The target was a bacterial DUF5615 domain-containing protein. Its site consisted mainly of loops and helices, with an acidic patch and several basic side chains.

Target sequence: MRVLLDECVTRHLKREFIGQEVHTVEEAGLKGLQNGRLLQAASGKYDVLVTVDQNVRYQQNFNATTIAVIILKARRSTYPLLKPLMPKVLALIARMKPGEVVVVD

Starting binder sequence: DEFERNERYYRRAERLGYEAAMEYLRQAEELSPSAKRRLTVRYRRAFFARLSLEELRRLLERLKRSEYGTQEQLDELRMDIMDRQ

Folding the sequences together gives this model.
């Protein structure tokens, strides 16, 4: 799957997406975009958006875009705290449907 | 619009030194908490990217003593240093 890492997700998490094509928003040319604008710009180019921003849930519900969303929930958005979530993230990526939103904690 | 406002704040912040930029964004009453976090992350990544390994190490020691050196910022700075070694 084609995975997009939202701007606030540490770039150091990229190495954990084994077997996936992963880009940061900077690499995708989407820096500074968020919520509805990000979802619309990423749809059709990426299959999954990985974010730490809980508000993306509400924007996906309103915009009905095709990109699936994984929301990572941790005390801080840093590599040591996000890395342990990756087994669940990889399992989800294999099974997520278009437009689905899942929180991982 | 919110996108144009956020870009205006970012363009001004990127011209500032680290602590001044953190204070500038902190004081920005027009920005939502989410926008402040996003702009802070964006500034920080650009700022770290411009520094040599030795400058990053000096920045790490400086931020350990600063009110602007949050645990998140220290964690990311350590990862950037590790990647370059």

The helical, 85-residue binder placed its N-terminus near target Gly32, Leu33 and Arg37, its third helix against the acidic patch (Asp6, Glu7, Asp53), and its fifth along target Thr10–Arg15 and Arg76–Tyr79. All structures and binding changes were computed, and none was measured experimentally. Each variant was compared with the reference, the best design up to that point. Substitutions refer to the binder throughout.

The first variant combined Glu2Phe and Arg42Lys. Glu2 had grazed target Gln34, while Arg42 had rested on target Glu7, near the like-charged Lys31. With both in place, the binder was predicted to underperform the reference by far. No reliable binding mode emerged, and the effects could not be separated.

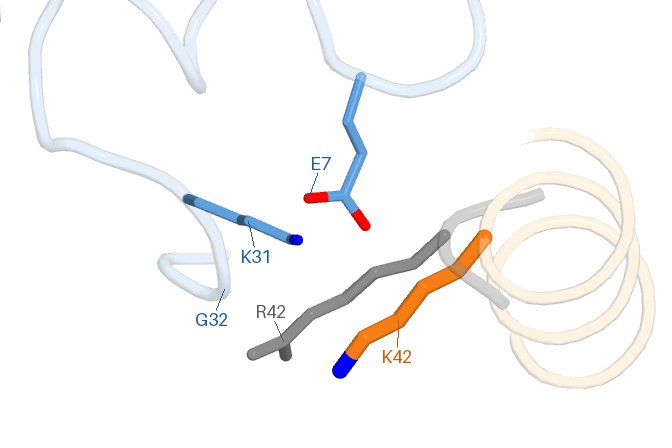
Arg42Lys near Glu7, Lys31 and Gly32, with the old side chain in gray, the new in orange and target residues in blue. Each close-up shows one of several predicted models, with close polar atoms joined by dashes; the discussion ignores those that don't recur across predictions.

Arg38Glu replaced a residue that had formed salt bridges with target Asp6, Glu7 and Asp53 and contacted Cys8 and Gln34. The computed comparison with the reference was much worse. The binder found no dependable placement, probably because the acidic patch repelled the new carboxylate.

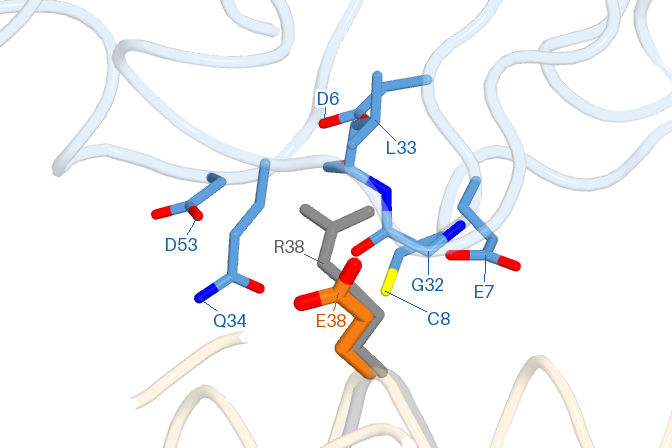
Arg38Glu, overlaid on the earlier pose, with target Asp6, Glu7 and Asp53.

Arg38Tyr exchanged the same salt-bridging arginine for a neutral aromatic residue. Its predicted affinity came out far behind the reference. Again no convincing complex formed, suggesting that the patch needed a positive partner and that avoiding repulsion was insufficient.

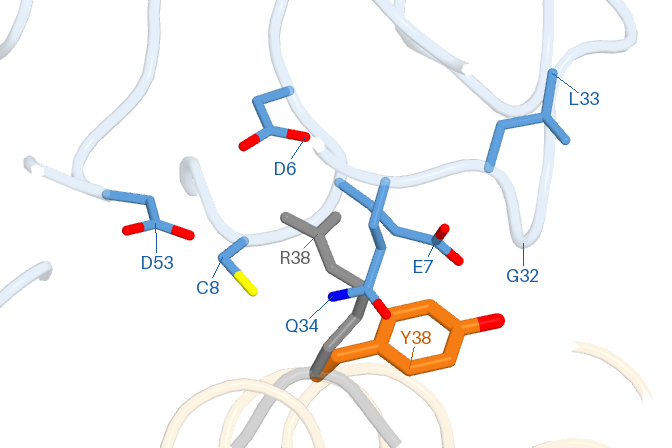
Arg38Tyr beside target Asp6, Glu7, Cys8 and Asp53.

Phe3Gln and Met79Ala altered opposite ends of the interface, where Phe3 had packed against target Gly32, Leu33 and Arg37, and Met79 against His12 and Tyr79. Together they made modelled binding much weaker. The pose was unresolved, and lost hydrophobic packing at either end could have been responsible.

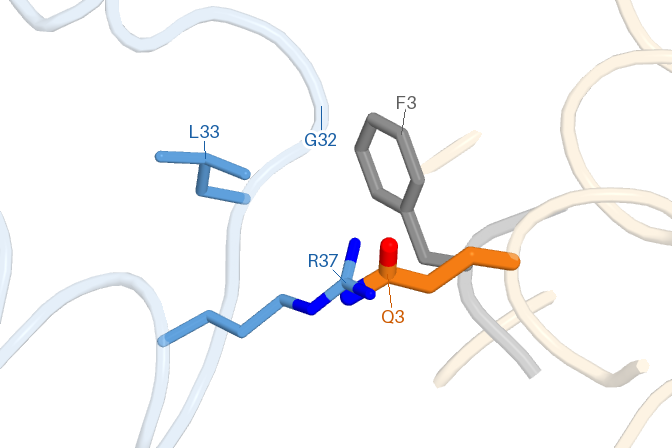
Phe3Gln, superimposed on the earlier pose, with target Gly32, Leu33 and Arg37.

Val41Ala and Arg45Thr shortened third-helix residues that had, respectively, touched target Cys8 and hydrogen-bonded to the backbone of Glu7 and Val9. This variant was expected to bind more tightly than the reference, and it became the new one. Both new residues only brushed the target. Binder Arg38 lost its Glu7 salt bridge and Gln34 hydrogen bond, but binder Ser34 and Arg37 gained polar contacts with target Asp53, and binder Glu2 with target Asn35. Smaller side chains may have let the helix settle differently, although neither substitution was tested alone.

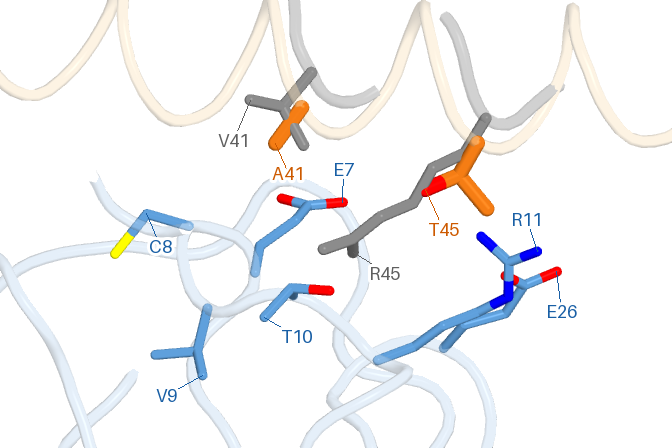
Val41Ala and Arg45Thr with target Glu7, Cys8, Val9, Arg11 and Glu26.

Arg37Gln neutralized the binder arginine that lay on target Cys8 and paired with Asp53. With it in place, the binder was predicted to fall far short of the reference. Glutamine kept the Cys8 contact but not the salt bridge, and binder Glu2 lost its hydrogen bond to target Asn35. Positive charge near Asp53 therefore seemed important.

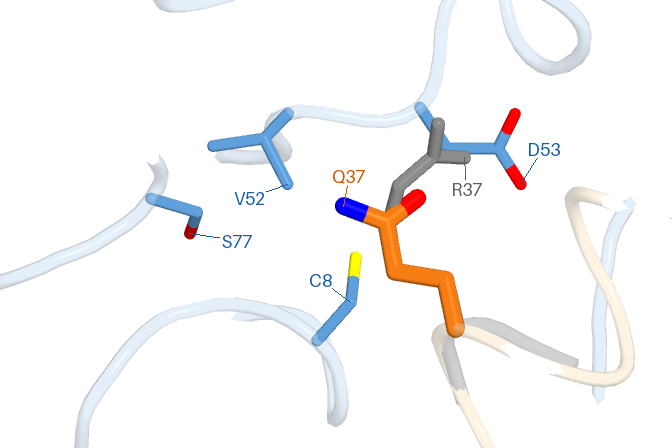
Arg37Gln beside target Cys8, Val52 and Asp53.

Arg42Lys was next paired with Asp80His. Arg42 had leaned on target Glu7, while Asp80 had formed a salt bridge with target Arg11 and a hydrogen bond with His12. Against the reference, the prediction was far worse, with no trustworthy pose. Losing the Arg11 pairing was a plausible cause, but Lys42 could also have contributed.

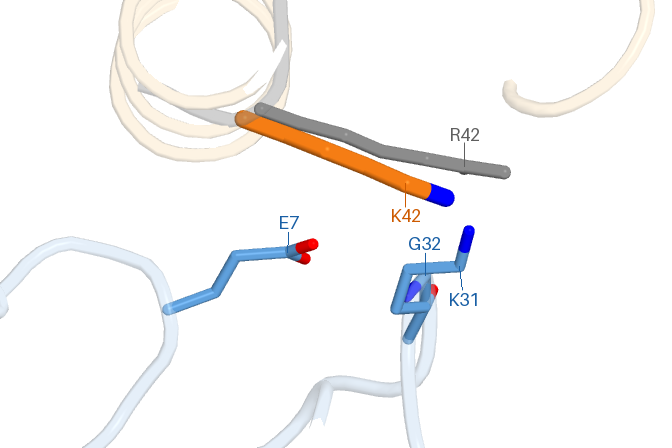
Arg42Lys, overlaid on the earlier pose, with target Glu7, Lys31 and Gly32.

Arg37Gln was then combined with Glu67Arg, changing a partner of target Cys8 and Asp53 along with a loop residue that had no stable target contact. Predicted affinity came out behind the reference. The Asp53 salt bridge was again missing, Arg67 made no lasting contact, and binder Asp75 gained packing against target Pro80. The deficit was smaller than with Arg37Gln alone, for reasons the contacts did not establish.

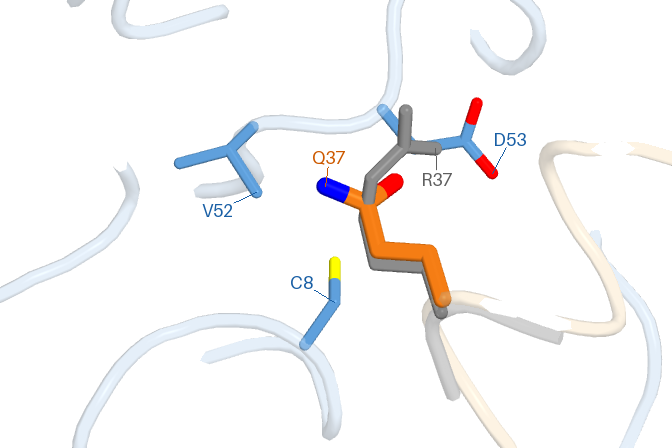
Arg37Gln, from the variant with Glu67Arg, near target Cys8, Val52 and Asp53.

Phe3Tyr added a hydroxyl to the ring lying on target Gly32, Leu33 and Arg37, while Arg37Gln again replaced the binder's partner for target Asp53. The pair made computed binding much weaker. Tyr3 preserved the ring's contacts, and the losses matched those of Arg37Gln alone, making that substitution the likelier cause.

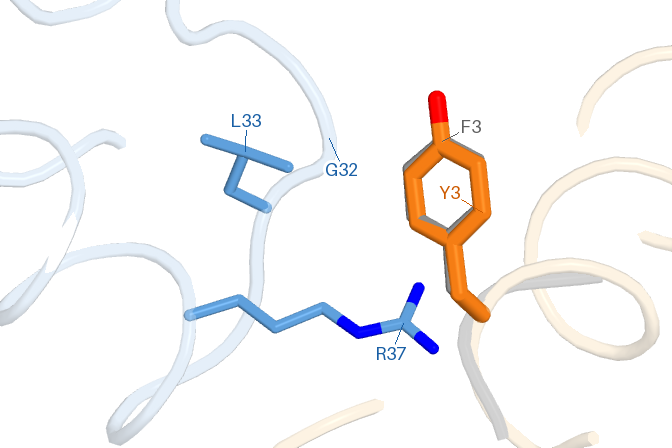
Phe3Tyr against target Gly32, Leu33 and Arg37.

Glu2Asp shortened a side chain hydrogen-bonded to target Gln34 and Asn35, and Asp80His replaced the partner of target Arg11 and His12. The variant was expected to bind far less tightly than the reference. Its placement was uncertain, and either reduced reach at position 2 or lost charge at position 80 might explain the result.

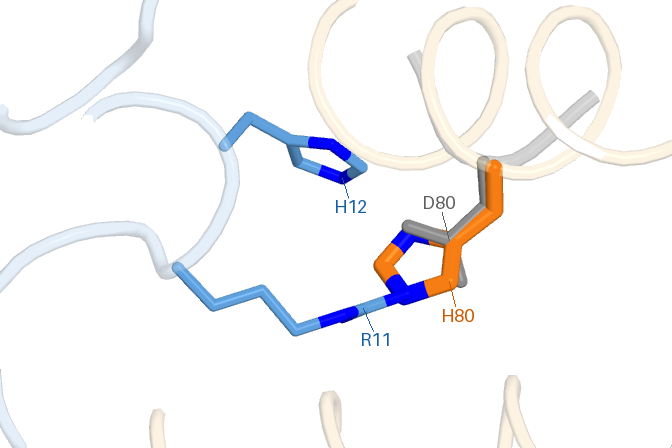
Asp80His, superimposed on the earlier pose, with target Arg11 and His12.

Phe3Tyr, at the ring contacting target Gly32, Leu33 and Arg37, was also combined with Glu29Arg, at a loop position without a persistent target contact. With these in place, the binder was predicted to outperform the reference, and both were carried forward. Tyr3 packed as phenylalanine had, and Arg29 gained no regular partner. The contacts thus neither explained the gain nor assigned it to one substitution.

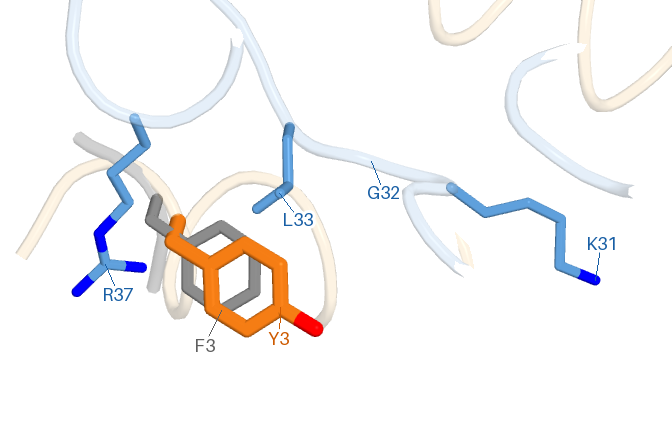
Phe3Tyr with target Lys31, Gly32, Leu33 and Arg37.

Tyr18Phe removed a hydroxyl from a second-helix residue with no sustained target contact. The modelled result was better than the reference, which this variant replaced. Phe18 also stayed off the interface, while binder Asp75 gained packing against target Pro80. The effect was presumably indirect, perhaps acting through the binder's own helix packing.

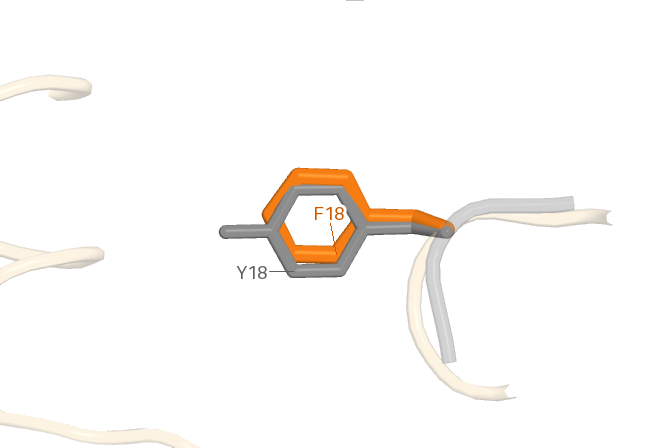
Tyr18Phe, with no target residue close enough to be drawn.

Asp80Trp put a large aromatic group in place of the carboxylate that engaged target Arg11 and His12. Predicted affinity came out far behind the reference, and no credible complex was obtained. This single substitution showed that the position was sensitive, probably through lost charge pairing, with bulk a possible further penalty.

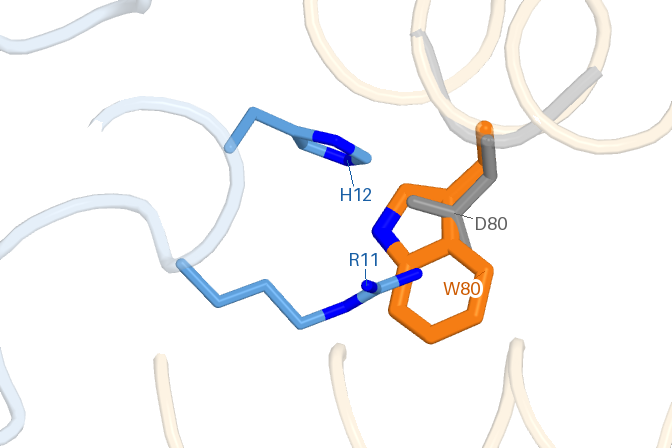
Asp80Trp, overlaid on the earlier pose, with target Arg11 and His12.

Ala35Gly and Asp80Ala trimmed a residue that had skimmed target Gln34 and the partner of Arg11 and His12. They made predicted binding much weaker, leaving the pose undefined. Since even a small residue at position 80 fared poorly, the carboxylate seemed to matter, although glycine might also have loosened the third helix.

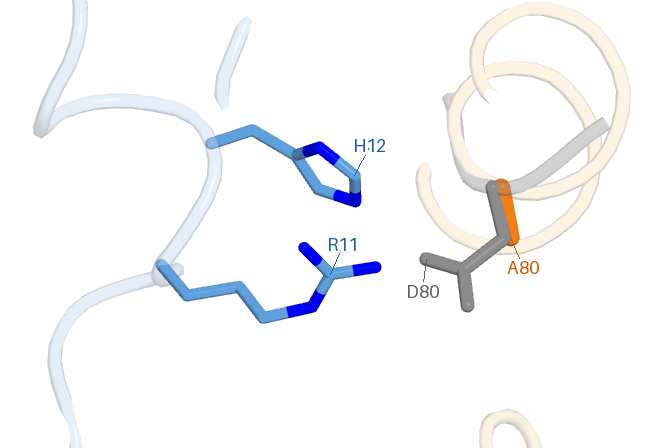
Asp80Ala, superimposed on the earlier pose, with target Arg11 and His12.

Arg38Tyr was revisited with Glu72Asp. Arg38 had formed salt bridges with target Asp6 and Asp53, and Glu72 had rested on target Thr78. The variant was expected to bind less tightly than the reference. The binder shifted, with Tyr38 packing on target Cys8 and Asp53, and Asp72 pairing with target Arg76 and hydrogen-bonding to Thr78. These contacts apparently did not offset the lost Arg38 salt bridges and the polar contacts lost by binder Asp1 and Glu2.

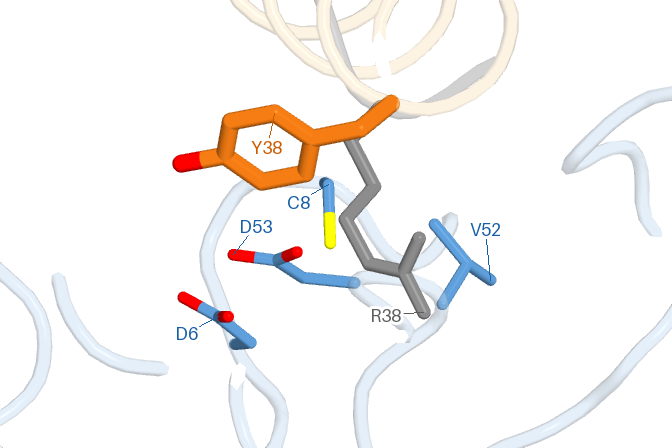
Arg38Tyr with target Asp6, Cys8 and Asp53, the old binder laid onto the new pose.

Ser34Gln lengthened a residue hydrogen-bonded to target Asp53, and Met79Asp replaced the side chain lying on target His12 and Tyr79. With both in place, the binder was predicted to do far worse than the reference. No reliable pose remained, possibly because of crowding near Asp53, a charge against the aromatic rings, or both.

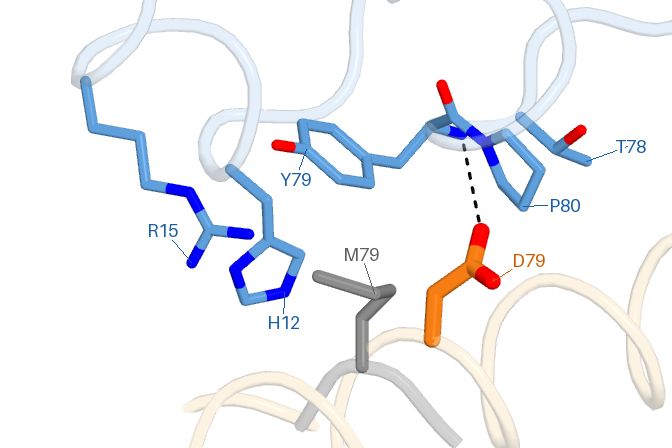
Met79Asp near target His12, Arg15 and Tyr79.

Arg38Lys and Met79Leu were conservative changes to the partners of target Asp6 and Asp53 and of target His12 and Tyr79, respectively. The computed comparison with the reference was worse. Leu79 retained methionine's contacts. Lys38 kept the Asp6 salt bridge and hydrogen-bonded to target Asn35 and the Leu33 backbone, but lost Asp53, while binder Glu2 lost its hydrogen bonds. Lysine's compact amine probably could not span the aspartates as arginine's guanidinium had, although the substitution was not isolated.

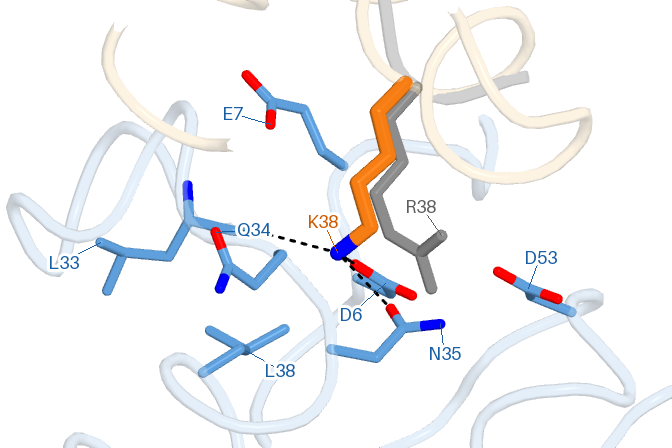
Arg38Lys among target Asp6, Leu33, Asn35 and Asp53.

Ser34Gly and Glu76Ile replaced residues hydrogen-bonded, respectively, to target Asp53 and to target Thr10 and the Tyr79 backbone. Predicted affinity came out far behind the reference, without a well-defined complex. Neither replacement could supply side-chain hydrogen bonds, so either might have been responsible.

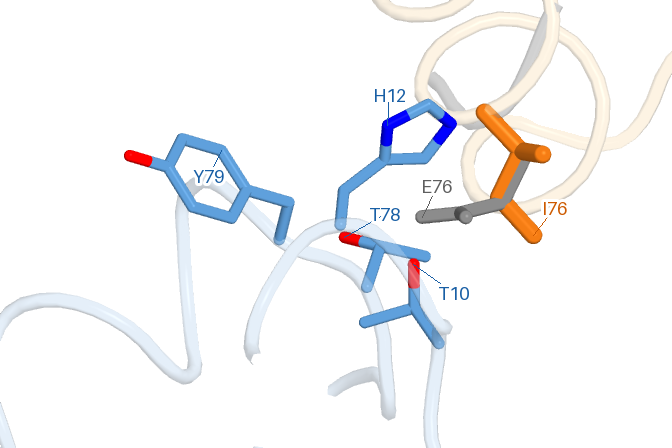
Glu76Ile, overlaid on the earlier pose, with target Thr10, Thr78 and Tyr79.

The best design overall carried Phe3Tyr, Tyr18Phe, Glu29Arg, Val41Ala and Arg45Thr. It had a confidently modelled interface and was predicted to bind far better than the starting design.

Final binder sequence: DEYERNERYYRRAERLGFEAAMEYLRQARELSPSAKRRLTARYRTAFFARLSLEELRRLLERLKRSEYGTQEQLDELRMDIMDRQ

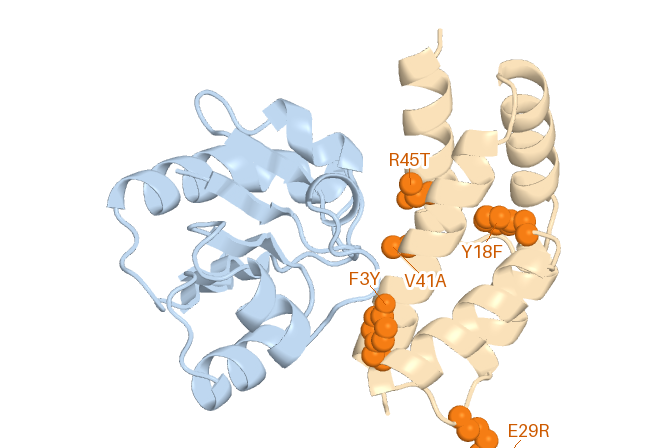
The final complex, with the target in pale blue, the binder in pale orange and side chains differing from the start as orange spheres.

The predictions favored charge complementarity above all: arginine at binder position 38 for target Asp6 and Asp53, and aspartate at 80 for target Arg11 and His12. Arginine was also preferred to glutamine at binder position 37, although it retained only its packing on target Cys8 in the final model. Paired substitutions gave less direct support for an aromatic ring at 3 against target Gly32, Leu33 and Arg37, a hydrophobic side chain at 79 against target His12 and Tyr79, and small residues at 41 and 45. They likewise favored keeping the hydrogen bonds of binder Glu2, Ser34 and Glu76. The changes most clearly disfavored were reversing or removing the charge at 38, neutralizing 37, and giving up the carboxylate at 80.